User: The target is the HTH CENPB-type domain of Tigger transposable element-derived protein 5 from Bos taurus.

Target sequence: QRKKMRLANEEEIDRAVYSWFLALRQHGVPLSGPLIQAQAEAFARQIYGPECTFKASHGWFWRWQKRHGISSQR

Starting nanobody, numbered sequentially: QVQLVESGGGLVQPGGSLRLSCAASGFFSPRYILAMLGWFRQAPGQGLEAVAAILDGGGSTYYADSVKGRFTISRDNSKNTLYLQMNSLRAEDTAVYYCAAGFIDREDLDSADLYWGQGTLVTVSS

Structure prediction before any mutation:
């Protein structure tokens, strides 16, 4: 059962982004930080609605990478 | 099942233009979040490269640096069709172009899938 919008649940956004990231990496697609950040915000709007104010800041991206053991690669 | 069919590839001279289309069909349920509709390409002997993508949720777009200003991705929701307008084509754009759709299960956010089309060949040569 999905939680209703009042506060974006960062854990849900994080999990969705990570799952999407793994699917693309499995197919050999290199992913940039900006693309990951844009996708996180898109997921937030889709999960919580268009009025969601979640922002995938550079800080959010760094914490996400650290949480999942992802090194910055170019 | 989601099915993707690309069309519009062919032989074109440098500086020319092509428009690729990707028709999407099949089952689509509110249970699934459409994470991405995009174009990828694979040149001979190379890996896949993301070319352009629409990230569902309001028209956010991504373009690879190599195609910015030359390629435009767009979507016609009424026809479930994704487009890639390719202008000012160069020899290095020669590749098989694939349409891809990424989904995630709203009820299991750890379960993402990608669906790919068959590919359409674009050859840019004199």
């Amino acid at each position: 059962q999905r939680k209703k919008m009042r506060l974006a649940n960062e854990e849900e956004i994080d999990r969705a982004v990570y799952s999407w990231f793994l699917a693309l990496r499995q197919h050999g697609v290199p992913l940039s930080g900006p693309l990951i950040q844009a996708q996180a915000e898109a997921f937030a709007r889709q999960i919580y609605g268009p009025e969601c104010t979640f922002k995938a800041s550079h800080g959010w991206f760094w914490r996400w990478q650290k949480r999942h053991g992802i090194s910055s690669q170019r | 099942q989601v099915q993707l069919v690309e069309s519009g590839g062919g032989l074109v001279q440098p500086g020319g233009s092509l428009r690729l289309s990707c028709a999407a069909s099949g089952f689509f349920s509110p249970r699934y979040i459409l994470a991405m509709l995009g174009w990828f390409r694979q040149a001979p002997g190379q890996g896949l490269e993301a070319v352009a993508a629409i990230l569902d949720g309001g028209g956010s777009t991504y373009y690879a640096d190599s195609v910015k200003g030359r390629f435009t991705i767009s979507r016609d929701n009424s026809k479930n069709t994704l487009y890639l307008q390719m202008n000012s084509l160069r020899a290095e754009d020669t590749a098989v172009y694939y349409c891809a759709a990424g989904f995630i299960d709203r009820e299991d956010l750890d379960s993402a899938d990608l669906y790919w089309g068959q590919g359409t060949l674009v050859t840019v040569s004199s």

Expert: All structures and binding outcomes here are predictions from modeled complexes, not measurements.

User: The first candidate carries p.Leu114Ile in the binder's CDR3, where leucine rests against target Ala23, Leu24 and His27. What happens?

Expert: It ranks about level with the starting design, which remains the parent, the best design so far. Ile114 keeps Ala23 and Leu24 but loses His27. Binder Trp116 gains a hydrogen bond to that histidine, perhaps compensating.

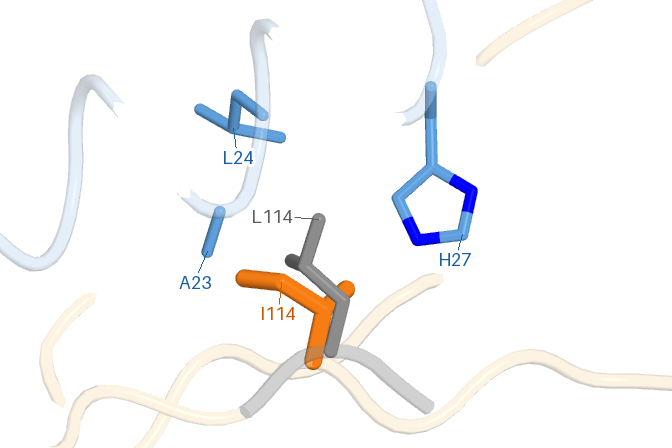
Mutation p.Leu114Ile, with the old side chain gray, the new one orange, and target Ala23, Leu24 and His27 blue. In every panel, a dashed line is a polar contact in that particular model; only those that persist from model to model count as bonds in the text.

User: What about p.Ile33Phe in CDR1? The isoleucine touches target Phe43, Gln46 and Ile47.

Expert: Predicted binding hardly changes, so the parent stays. Phe33 keeps Phe43 and Gln46 but not Ile47. Binder Ser60 gains a hydrogen bond to target Arg45, while others to Ser19 and Gln46 disappear, suggesting an even trade.

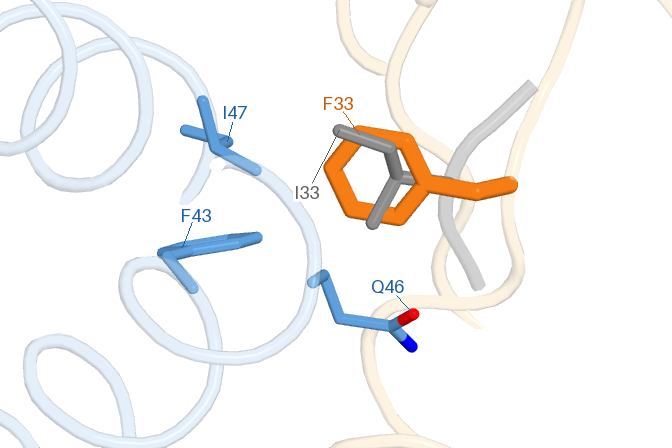
Mutation p.Ile33Phe beside target Phe43, Gln46 and Ile47.

User: In CDR2, Leu55 contacts target Leu35, Ala38 and Gln39. How does p.Leu55Val fare?

Expert: It ranks alongside the parent and is not kept. Valine exchanges Leu35 for target Ala42, so a smaller hydrophobic side chain seems adequate against this helix.

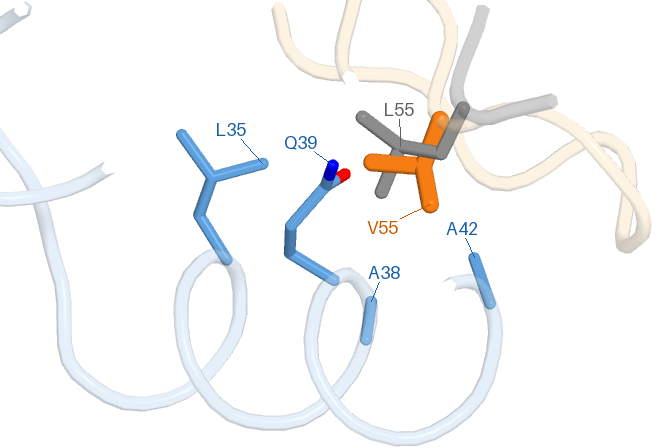
Mutation p.Leu55Val with target Leu35, Ala38, Gln39 and Ala42.

User: And p.Ser60Trp with p.Arg106Thr? Ser60 in CDR2 grazes target Arg45, and Arg106 in CDR3 hydrogen-bonds to the backbone of target Gln46.

Expert: The ranking is about the same, and the parent stands. The binder shifts, with Trp60 against target Leu35 and Ala38 and the Thr106 backbone bonding to target Arg6. Binder Leu55 loses target Ala38 and Gln39, so the large ring may simply replace existing packing.

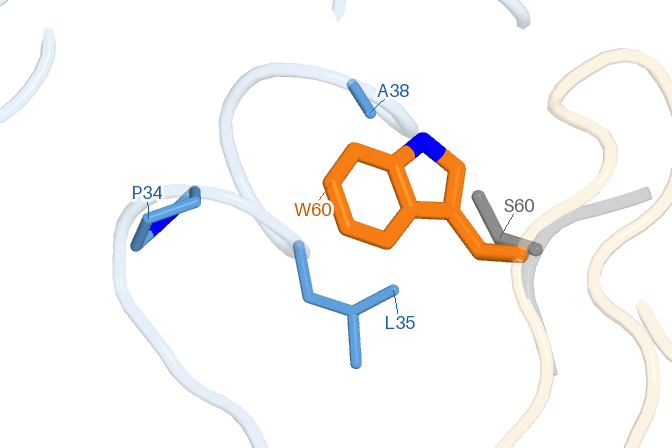
Mutation p.Ser60Trp near target Pro34, Leu35 and Ala38, with the old binder overlaid on the new pose.

User: Glu107 in CDR3 has no consistent target contact. What does p.Glu107Asp do?

Expert: It leaves predicted binding essentially unchanged and is set aside. The shorter acid also finds no lasting partner, which probably explains the indifference.

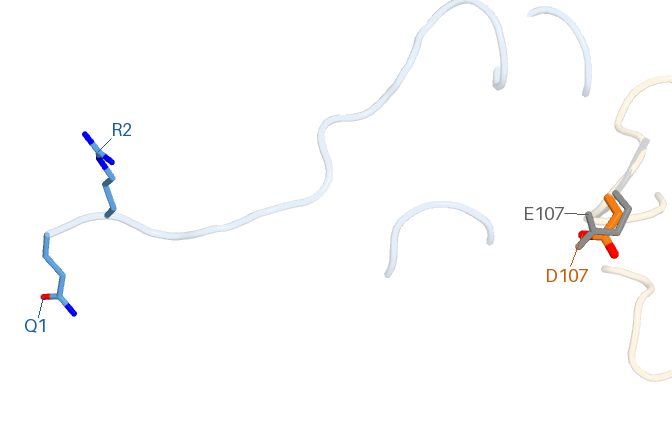
Mutation p.Glu107Asp with target Gln1 and Arg2.

User: And p.Glu107Ser, which removes that charge?

Expert: This candidate also roughly ties with the parent, which stays. Serine makes no stable contact either, suggesting that neither charge nor length matters much here.

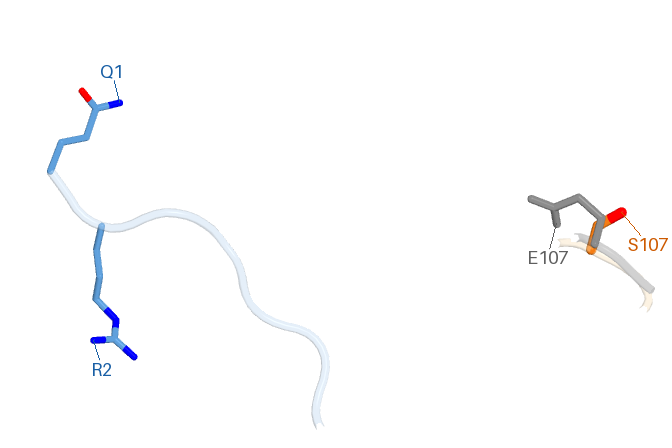
Mutation p.Glu107Ser with target Gln1 and Arg2.

User: What of p.Asp56Gln plus p.Gly57Asn in CDR2? Asp56 lies against target Gln46, which Gly57 only brushes.

Expert: The pair makes little difference to the ranking and is dropped. In a shifted pose, Gln56 meets target Ala38 and its backbone bonds to Gln39, while Asn57 stays peripheral. Binder Ala35 loses its own bond to Gln39, possibly cancelling the gain.

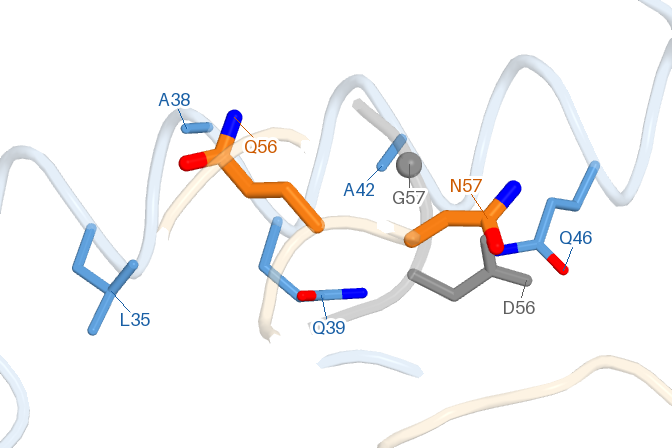
Mutations p.Asp56Gln and p.Gly57Asn near target Ala38, Gln39 and Gln46, with the old binder overlaid on the new pose.

User: Back at binder Leu114, against target Ala23, Leu24 and His27, how does p.Leu114Val do?

Expert: It ranks much like the parent, so leucine stays. As with isoleucine, the His27 contact goes and binder Trp116 hydrogen-bonds to that residue. The position seems to accept several aliphatic shapes.

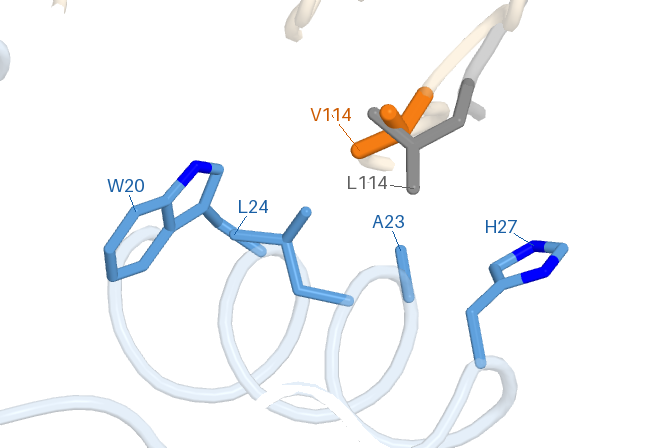
Mutation p.Leu114Val among target Trp20, Ala23, Leu24 and His27.

User: Next comes p.Ala35Gln with p.Asp56Tyr. Ala35 in CDR1 touches target Phe43 and bonds through its backbone to Gln39, while Asp56 contacts target Gln46.

Expert: Together they are predicted to impair binding and are discarded. The binder cannot be placed reliably, so contacts offer no explanation. Crowding by larger side chains is plausible, but neither mutation can be singled out.

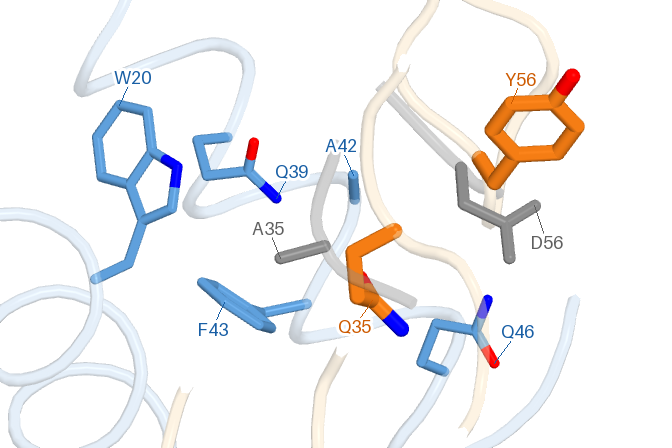
Mutations p.Ala35Gln and p.Asp56Tyr with target Gln39, Phe43 and Gln46.

User: How about p.Leu55Thr, at the leucine touching target Leu35, Ala38 and Gln39?

Expert: It ranks lower, leaving the parent in place. Thr55 retains only Ala38, and binder Ala35 loses target Gln39 and Phe43. Since similarly sized valine is tolerated, the likely problem is a polar hydroxyl on a largely hydrophobic patch.

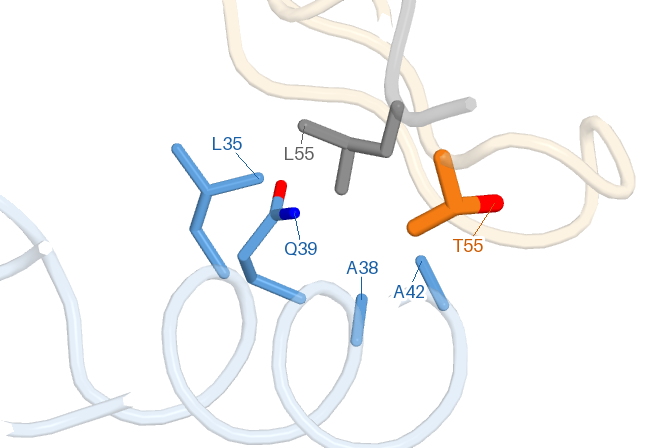
Mutation p.Leu55Thr beside target Leu35, Ala38, Gln39 and Ala42.

User: What if p.Ile33Phe accompanies p.Gly102Val? Ile33 contacts target Phe43, Gln46 and Ile47, while Gly102 in CDR3 has no regular partner.

Expert: This candidate ranks far higher and becomes the parent. Val102 nestles against target Trp20 and Leu24, and binder Met36 now reaches both. Phe33 again touches Phe43 and Gln46. Because p.Ile33Phe alone is neutral, valine probably drives the gain by covering hydrophobic surface that glycine cannot, though it may depend on Phe33.

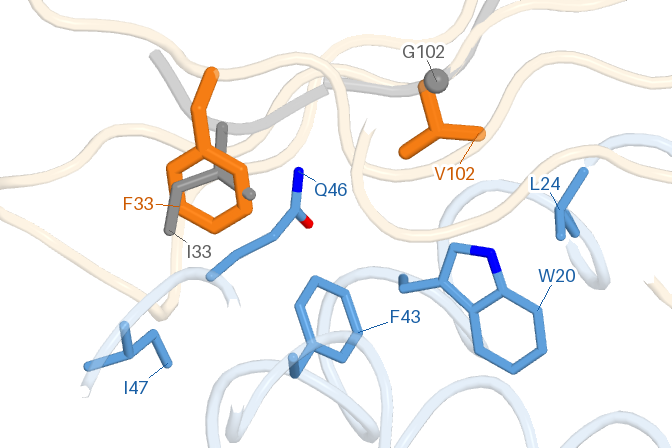
Mutations p.Ile33Phe and p.Gly102Val with target Trp20, Leu24, Phe43, Gln46 and Ile47.

User: Ser111 in CDR3 now only skims target Ser19. What does p.Ser111Arg bring?

Expert: It is predicted to improve binding slightly and is carried forward. Arginine itself scarcely reaches Ser19, but binder Asp108 gains a salt bridge to target Arg15, so the effect may be indirect.

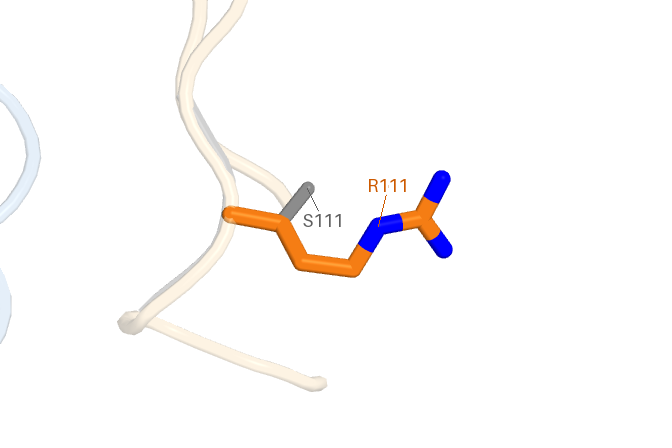
Close-up of p.Ser111Arg, with no target residue near enough to draw.

User: And p.Arg111Tyr, at that same marginal contact with target Ser19?

Expert: The candidate ranks lower, so arginine remains. Tyrosine is just as peripheral, and binder Leu55 loses target Ala42. These contacts do not clearly explain the drop.

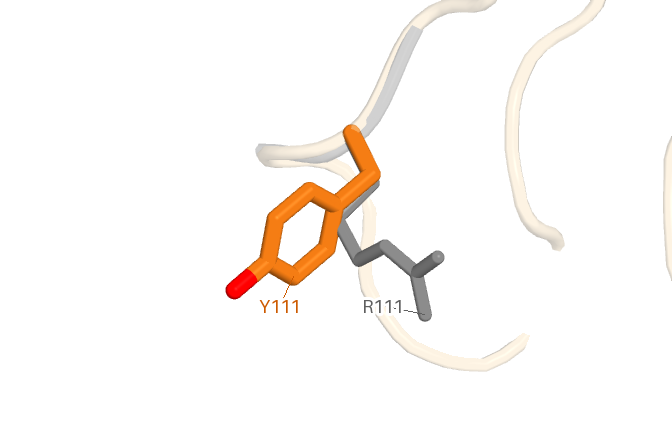
Close-up of p.Arg111Tyr, with no target residue in drawing range.

User: Ile104 in CDR3 sits against target Trp20 and Phe43. How does p.Ile104Val compare?

Expert: It ranks higher and becomes the parent. Val104 keeps only Phe43, and the salt bridge from binder Asp108 to target Arg15 disappears. Those losses do not explain the gain, though a smaller side chain might fit more easily beside the aromatic rings.

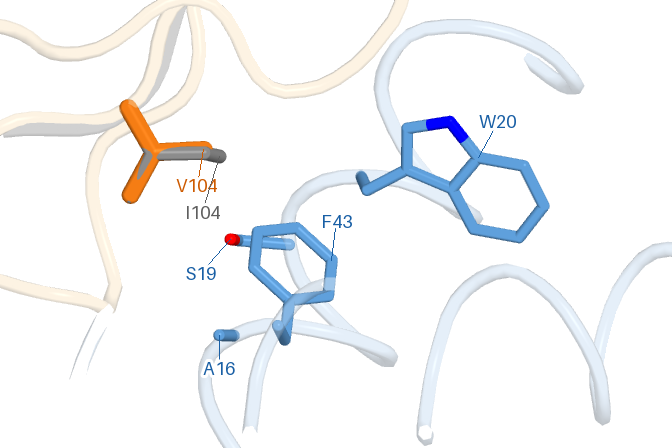
Mutation p.Ile104Val among target Ala16, Ser19, Trp20 and Phe43.

User: Binder Arg111 still hardly meets target Ser19. What follows from reversing its charge with p.Arg111Asp?

Expert: Predicted binding holds steady, and the parent is retained. Aspartate also just brushes Ser19, and its tolerance argues against a need for positive charge here.

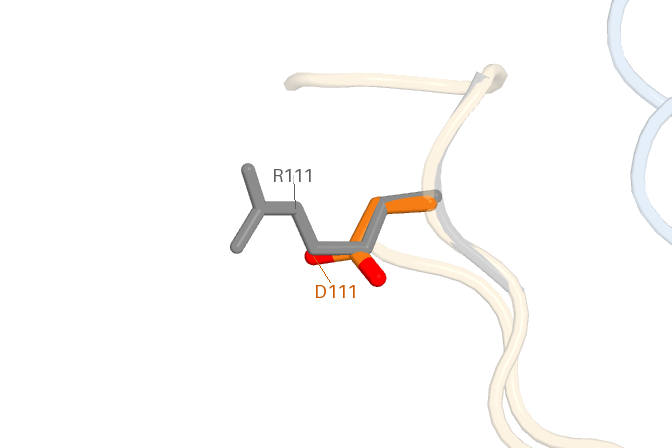
Close-up of p.Arg111Asp, with no target residue close enough to show.

User: What about p.Leu109Trp in CDR3? The leucine touches target Glu12, Ala16 and Ile47, and its backbone bonds to Ser19.

Expert: It ranks about even and is not adopted. Tryptophan keeps those contacts, adding target Phe43 and a backbone hydrogen bond with Ala16. However, binder Asp110 loses its salt bridge to target Arg15, and hydrogen bonds to Arg45 and Gln46 vanish, perhaps offsetting the extra packing.

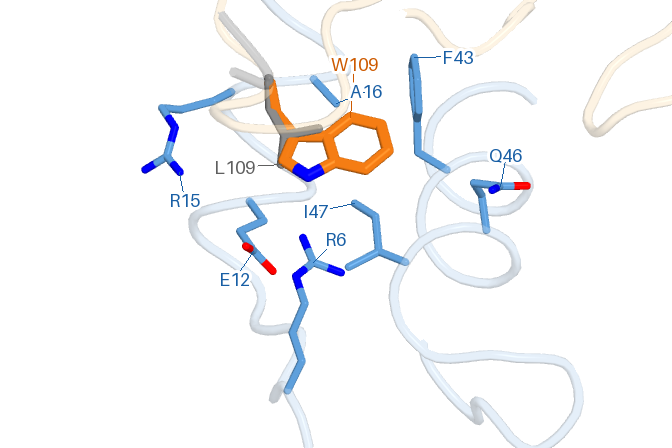
Mutation p.Leu109Trp with target Glu12, Arg15, Ala16, Phe43 and Ile47.

User: Which design is best overall?

Expert: The one combining p.Ile33Phe, p.Gly102Val, p.Ile104Val and p.Ser111Arg. It ranks far higher than the start, and its interface is predicted with confidence.

Final sequence: QVQLVESGGGLVQPGGSLRLSCAASGFFSPRYFLAMLGWFRQAPGQGLEAVAAILDGGGSTYYADSVKGRFTISRDNSKNTLYLQMNSLRAEDTAVYYCAAVFVDREDLDRADLYWGQGTLVTVSS

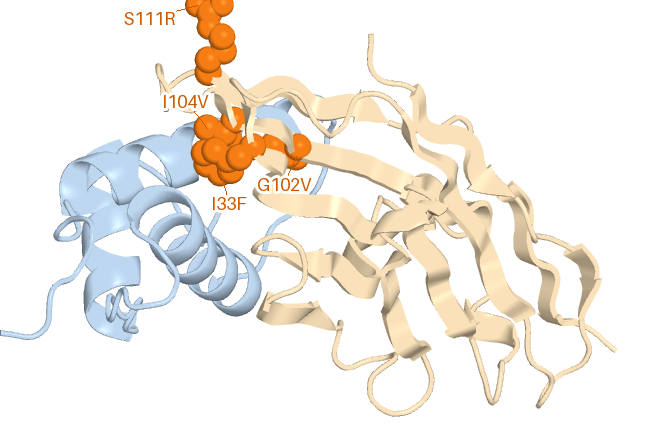
The final complex, with the target pale blue, the binder pale orange and the mutated side chains as orange spheres.

User: What does this target want from a binder?

Expert: The predictions favor compact hydrophobic coverage of target Trp20, Leu24 and Phe43. Binder Val102 and Met36 cover Trp20 and Leu24, while Phe33, Ala35 and Val104 meet Phe43. Valine is preferred over glycine at 102 and over isoleucine at 104, so fit seems to matter more than bulk. Binder positions 55 and 114 suit aliphatic side chains, while 33 and 109 also accept aromatic ones.

Around that core, the favored model has salt bridges from binder Asp56 to target Arg45 and from binder Asp110 to target Arg15, plus hydrogen bonds from the CDR1 backbone to target Gln39 and Gln46. Charge seems to matter little at binder positions 107 and 111. The predictions argue against polar threonine at 55, tyrosine at 111, and glutamine at 35 combined with tyrosine at 56.